# Editing a minibinder against a GNAT family acetyltransferase

The target was an acetyltransferase (GNAT) family protein from Eubacteriales.

Target sequence: MHGKEIIEKTLRIDSYDAIFEFDRLCFPTDYWNESDWKDLLKDDRATYYCLMDGSKIIGSIFTYNWAGSGKHNYLKIMNVAVHPDYRQTGLGHKLMDYAYKEYKESGLDKICAETRASNTAMQGLFEKCGYQINKIEEGYYTNPNEAGFKYVLEQSNF

Starting binder sequence: DLKFALYLAFRDNNPPDEALDALRRRMAERFGERFAREFDRARARGRAERRPRAIFLTLDELEDSIEYHLEKAR

All effects on binding were estimated from computed structures, and none has been tested by experiment.

## Round 1: P to L at position 52, D to L at position 64, E to M at position 67

These binder edits ranked far lower than the start, which remained the working design. P52 had rested against target T29 and D30, while D64 and E67 had formed salt bridges with target R45 and K71, respectively. Hydrophobic replacements cannot pair with those charges, but the variant could not be placed reliably, leaving the cause uncertain.

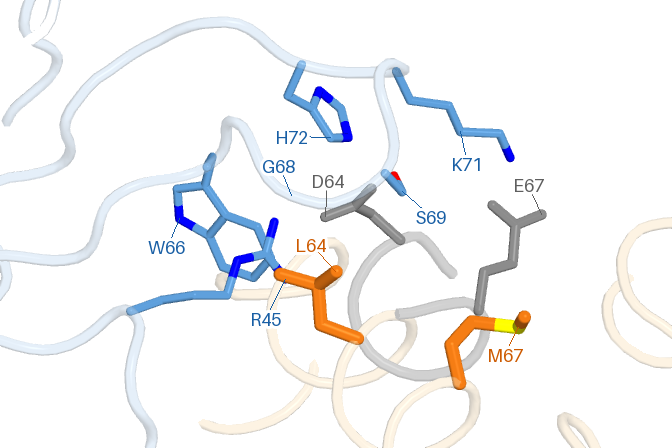
D to L at position 64 and E to M at position 67, overlaid on the earlier pose, with old side chains gray, new ones orange and target residues, including R45 and K71, blue. The close-ups each come from a single predicted structure, whose polar contacts are dashed; the discussion ignores those that don't recur across predictions.

## Round 2: R to E at position 25, A to D at position 54, S to Y at position 65

The combination was predicted to be strongly beneficial and became the working design. In the binder's loop, A54 had only grazed target Y141, whereas D54 packed against it and paired with target R116. In helix 4, Y65 offered target W66 an aromatic ring in place of a small side chain. Position 25 made no lasting contact. No single edit could be credited.

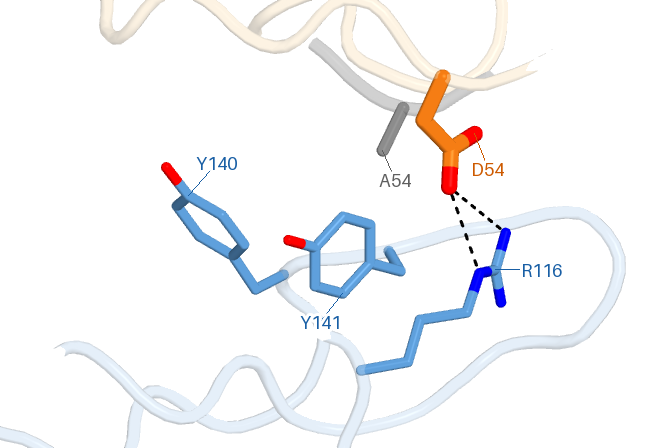
A to D at position 54, with target R116, Y140 and Y141.

## Round 3: I to L at position 55

Leucine ranked lower and was dropped. It kept this loop position's contact with target W32 and also reached target M78, but helix 4 lost hydrogen bonds to target H72 and Y64. Those losses may have outweighed the added contacts.

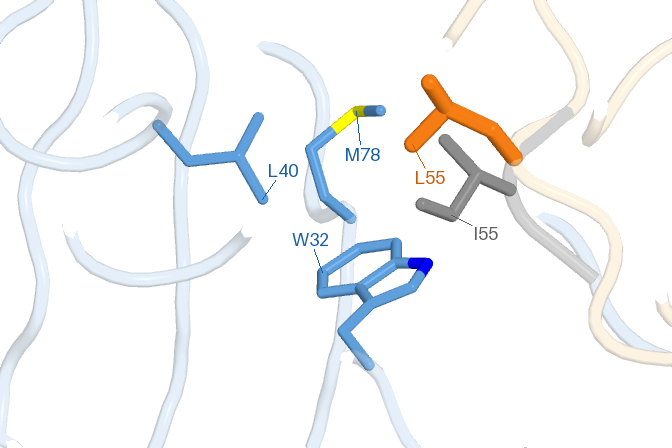
I to L at position 55, with target W32, L40 and M78.

## Round 4: Y to R at position 7, E to D at position 33, P to G at position 52, I to R at position 55

Predicted to be deleterious, this set was discarded. R7 in helix 1 gained a salt bridge to target D36, and position 33 stayed off the interface. However, the pose shifted, and neither G52 nor R55 preserved the packing against target W32, a possible source of the penalty.

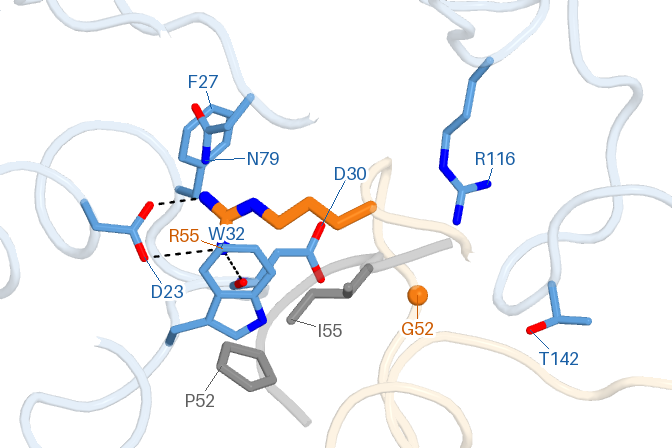
I to R at position 55 and P to G at position 52, with target D30, W32 and R116.

## Round 5: P to F at position 15

Phenylalanine ranked higher and was carried forward. Neither residue at this loop position touched the target consistently, so the effect was probably indirect, perhaps through release of proline's backbone constraint. In a shifted pose, binder R11 paired with target D36, and binder D12 and R51 hydrogen-bonded to target W32 and the Y31 backbone, respectively. Binder I55 left target W32.

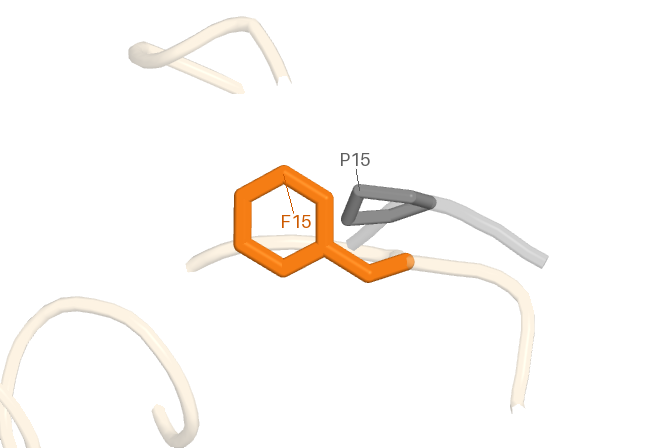
P to F at position 15, with no target residue near enough to draw.

## Round 6: I to M at position 55

This edit was predicted to be neutral, and I55 stayed. Isoleucine now lay against target Y140 and Y141, which methionine only brushed, suggesting that this packing contributed little.

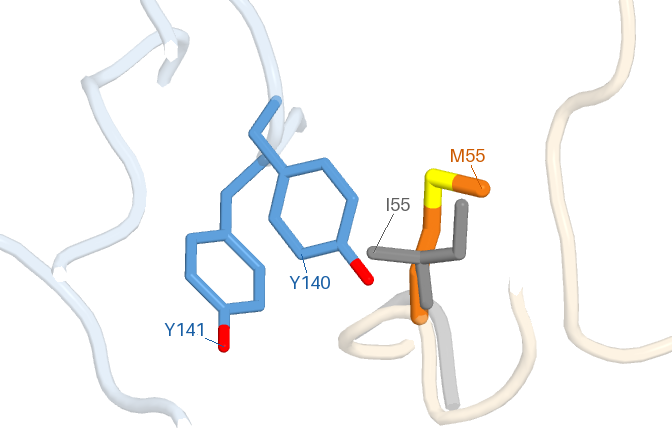
I to M at position 55, with target Y140 and Y141.

## Round 7: E to I at position 63

The variant ranked much lower and was rejected. Both side chains in helix 4 merely skimmed target K71, so direct contacts did not explain the drop. Removing an acid near that lysine may have mattered, as may the loop's loss of contacts with target W32, Y140 and Y141.

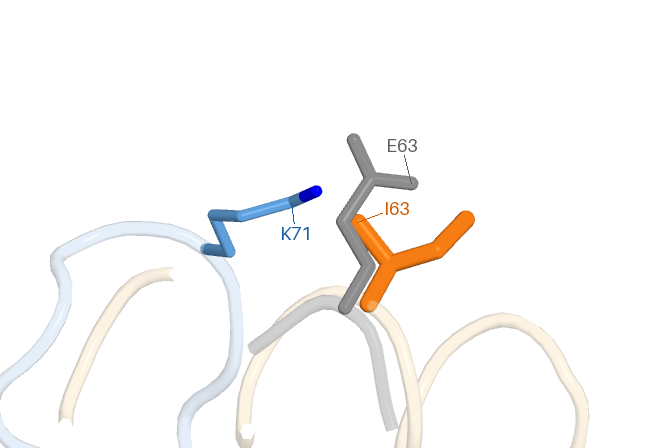
E to I at position 63, with target K71.

## Round 8: D to S at position 54

Serine was predicted to be deleterious and was not kept. Despite lying near the like charge of target D30, binder D54 had paired with target R116 and packed against Y141. Serine held no stable contact, so relief of repulsion apparently did not repay the lost attachment.

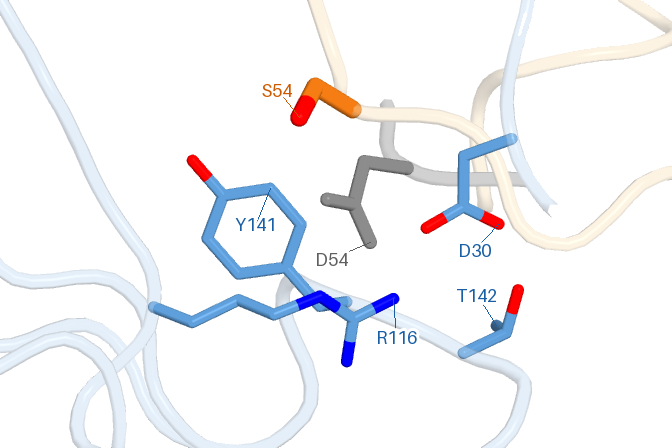
D to S at position 54, with target D30, R116 and Y141.

## Round 9: R to Y at position 53

Tyrosine ranked about level with the working design, which kept R53. Both loop residues hydrogen-bonded to the backbone of target D30 and packed against target D30 and W32, suggesting that positive charge was dispensable in this pose.

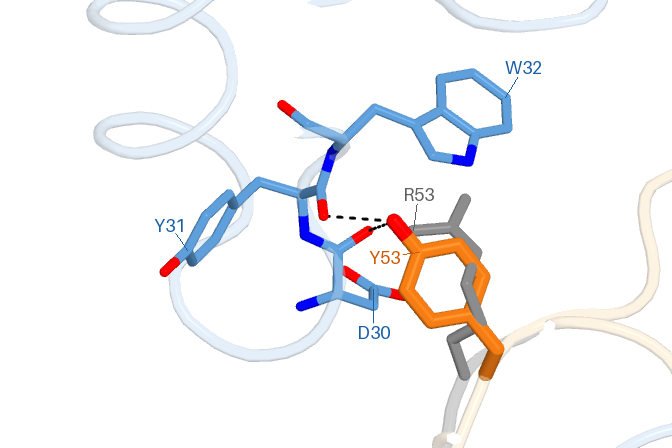
R to Y at position 53, with target D30, Y31 and W32.

## Round 10: F to V at position 56

With valine the design ranked lower, so F56 remained. The loop's backbone hydrogen bond to target K76 survived, but packing moved from target W32 and M78 to Y140 and Y141. Valine was probably too short to cover the ring's hydrophobic site.

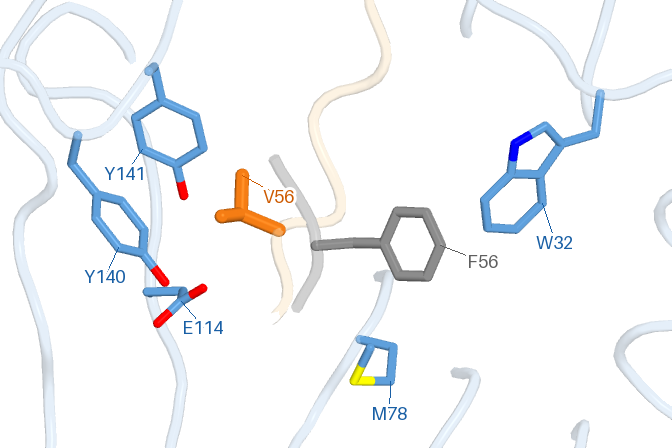
F to V at position 56, with target W32, M78, Y140 and Y141.

## Round 11: R to Q at position 11, D to H at position 64, K to H at position 72

Together these edits were predicted to be strongly deleterious, and none was kept. They removed salt bridges to target D36, R45 and D44, respectively. Binder H64 still packed against target W66 and H72 but lacked aspartate's hydrogen bonds to target S69 and H72. The combined loss of polar pairing was a plausible cause.

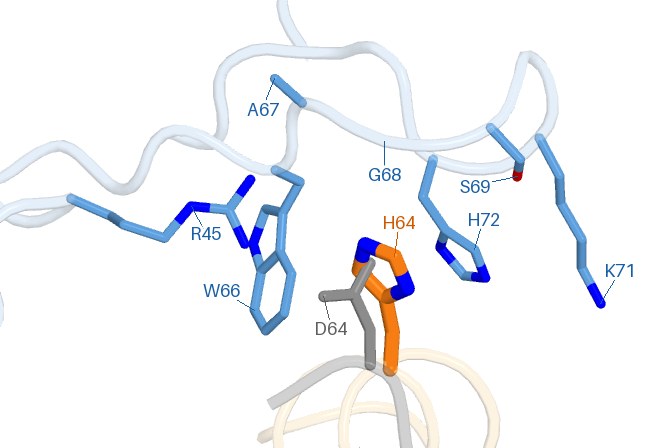
D to H at position 64, with target R45, W66, S69 and H72.

## Round 12: I to Q at position 55

Glutamine was predicted to be beneficial and entered the working design. It packed against target Y140, no longer Y141, while neighboring binder D54 gained a backbone hydrogen bond to target D30. An uncharged polar side chain may have let the loop settle more favorably.

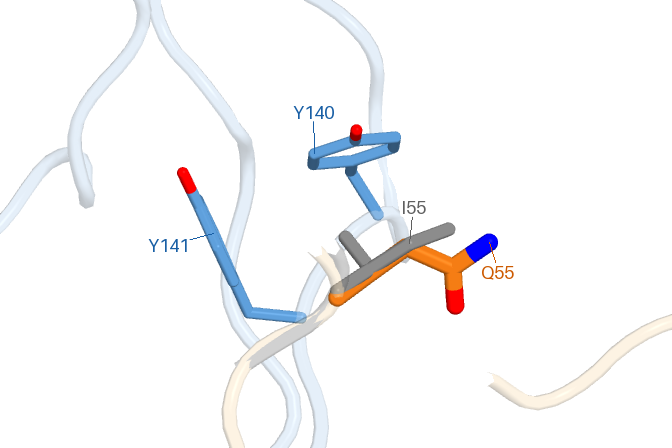
I to Q at position 55, with target Y140 and Y141.

## Round 13: F to N at position 4, R to Y at position 51, Y to W at position 68

This trio ranked far lower and was set aside. N4 gave up helix 1 packing against target D36 and D39, and W68 lost tyrosine's hydrogen bond to target D44. Y51 preserved the bond to the target Y31 backbone. Binder D64 also lost its salt bridge to target R45, so several losses could have contributed.

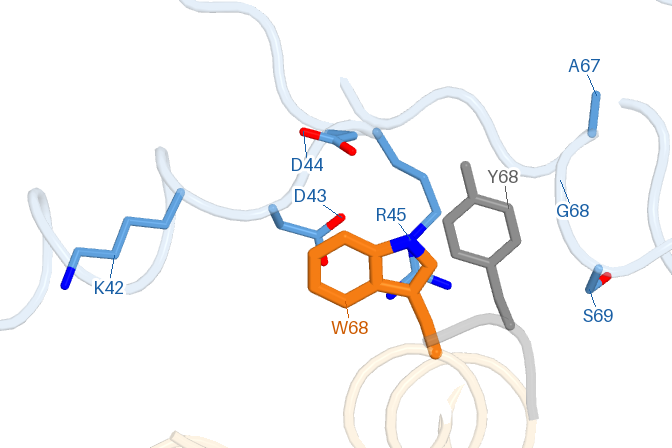
Y to W at position 68, with target D43, D44 and R45.

## Round 14: D to Q at position 54, E to L at position 61, Y to H at position 68, H to K at position 69

The four edits ranked lower, leaving the working design unchanged. H68 and K69 still made polar contacts with the target's D43–D44 patch. However, Q54 lost the salt bridge to target R116, and L61 could not reproduce glutamate's polar bonds to target Y74 and K76. Individual effects were not separated.

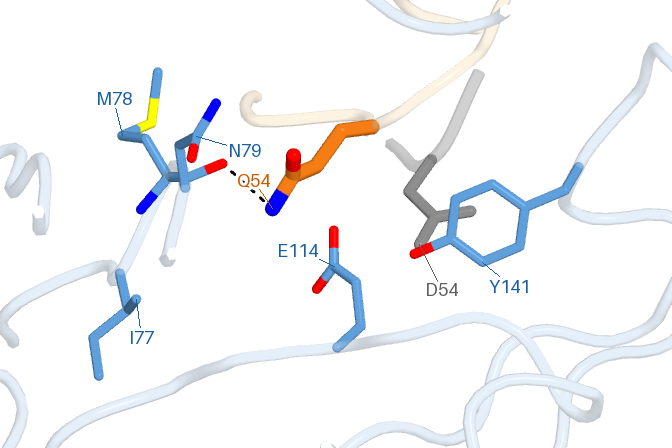
D to Q at position 54, with the old binder overlaid on the new pose near target M78, N79 and Y141.

## Round 15: A to F at position 5, L to A at position 20, D to K at position 54, A to E at position 73

Predicted to be beneficial as a group, all four edits were adopted. F5 added hydrophobic packing between helix 1 and target L40. K54 gave up target R116, packing against target D30 and W32 and hydrogen-bonding to the D30 backbone. Lysine also removed the like-charge encounter there, which may have helped, although no variant isolated it. Positions 20 and 73 made no persistent contacts.

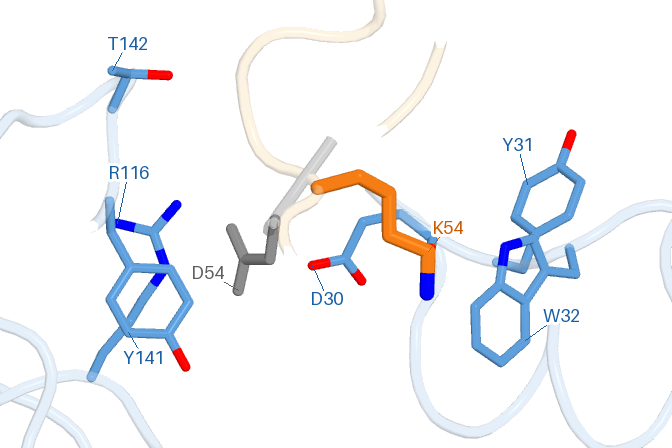
D to K at position 54, with target D30, W32 and R116.

## Round 16: F to W at position 56, L to I at position 57, E to K at position 61, E to D at position 67

The resulting design ranked much lower and was discarded. F56 had packed against target W32 and M78, L57 against target W66, and the glutamates had paired with target K76 and K71. Binder K61 might have repelled target K76, but no dependable pose emerged to support that explanation.

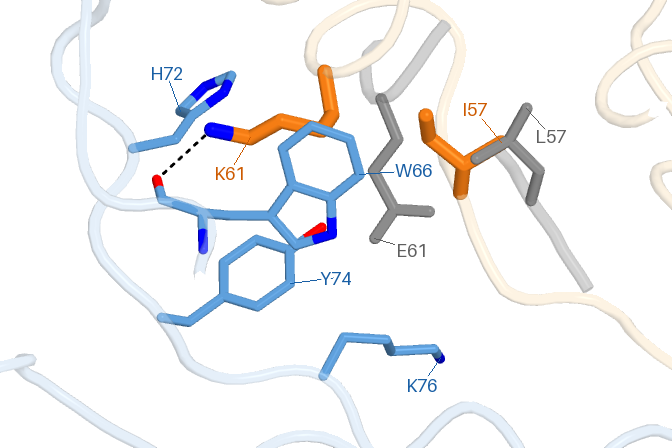
E to K at position 61 and L to I at position 57, with target W66, Y74 and K76.

## Round 17: Q to L at position 55

Leucine was predicted to be deleterious, so Q55 stayed. The side chain moved from target Y140 and Y141 to W32 and L40, and the loop lost backbone hydrogen bonds to target T142 and R116. As in round 3, leucine seemed to find hydrophobic partners at the expense of bonds elsewhere.

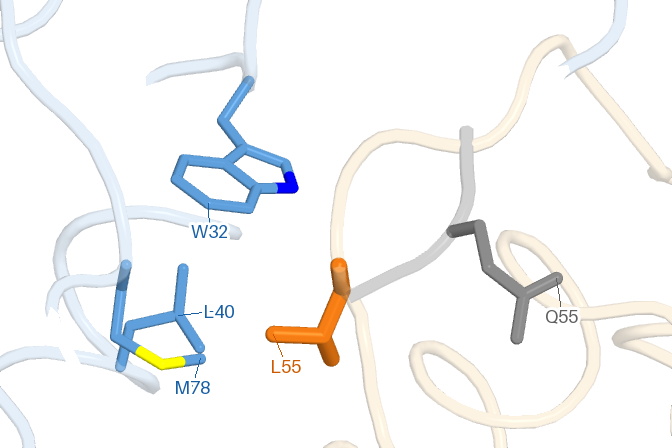
Q to L at position 55, with the old binder overlaid on the new pose near target W32, L40 and M78.

## Round 18: Y to T at position 68

Threonine ranked far lower and was rejected. From helix 4, Y68 had hydrogen-bonded to target D44 and lain across target R45, G68 and S69. Threonine scarcely reached that surface, suggesting that its hydroxyl could not substitute without the ring's length and breadth.

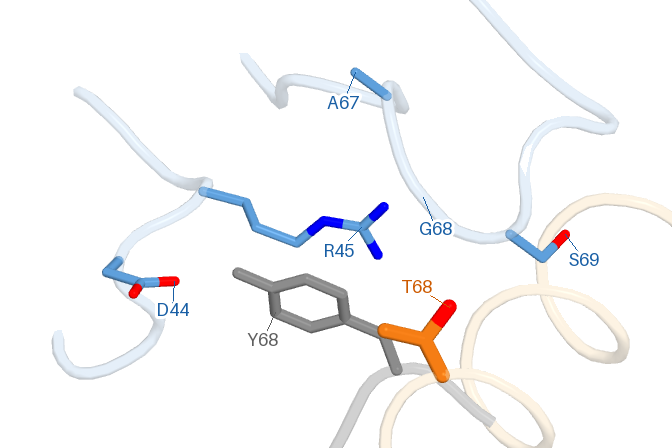
Y to T at position 68, with target D44, R45, G68 and S69.

## Round 19: E to M at position 61

The edit was predicted to be strongly deleterious and was not adopted. Methionine retained packing against target W66 and K76 but lost the salt bridge to K76 and the hydrogen bond to target Y74. Because the side chains are similar in size, the carboxylate probably supplied most of this helix 4 position's value.

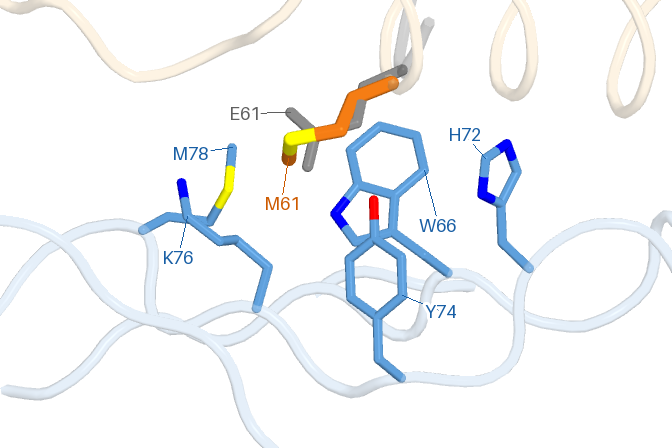
E to M at position 61, with target W66, Y74 and K76.

## The final design and what the predictions favor

The best design carried the edits from rounds 2, 5, 12 and 15, with K54 superseding D54, and ranked far higher than the start. Its interface was modeled with confidence.

Final binder sequence: DLKFFLYLAFRDNNFPDEAADALRERMAERFGERFAREFDRARARGRAERRPRKQFLTLDELEDYIEYHLEKER

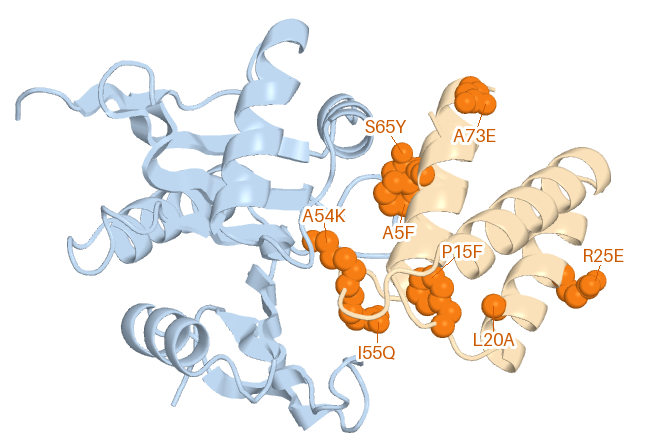
The final complex, with the target pale blue, the binder pale orange and side chains that differ from the start as orange spheres.

The predictions favor a helix 4 that matches the target's charges around target W66. Single edits supported E61, facing target Y74 and K76, Y68, reaching target D44, and, for less clear reasons, E63. Contacts and combined edits also supported D64, E67 and K72 opposite target R45, K71 and D44, respectively, and aromatic Y65 against target W66.

In the binder's loop, they favor a large hydrophobic F56 against target W32 and M78, glutamine at 55, and a side chain at 54 that engages the target, as aspartate and lysine did differently. Position 53 tolerated tyrosine in an earlier pose. In helix 1, less direct evidence favors F4 and F5 for packing and R11 opposite target D36, while F15 appeared to help from outside the interface.

The predictions disfavor hydrophobic replacements for the interface acids of helix 4, small side chains at 56 or 68, serine at 54, and leucine at 55.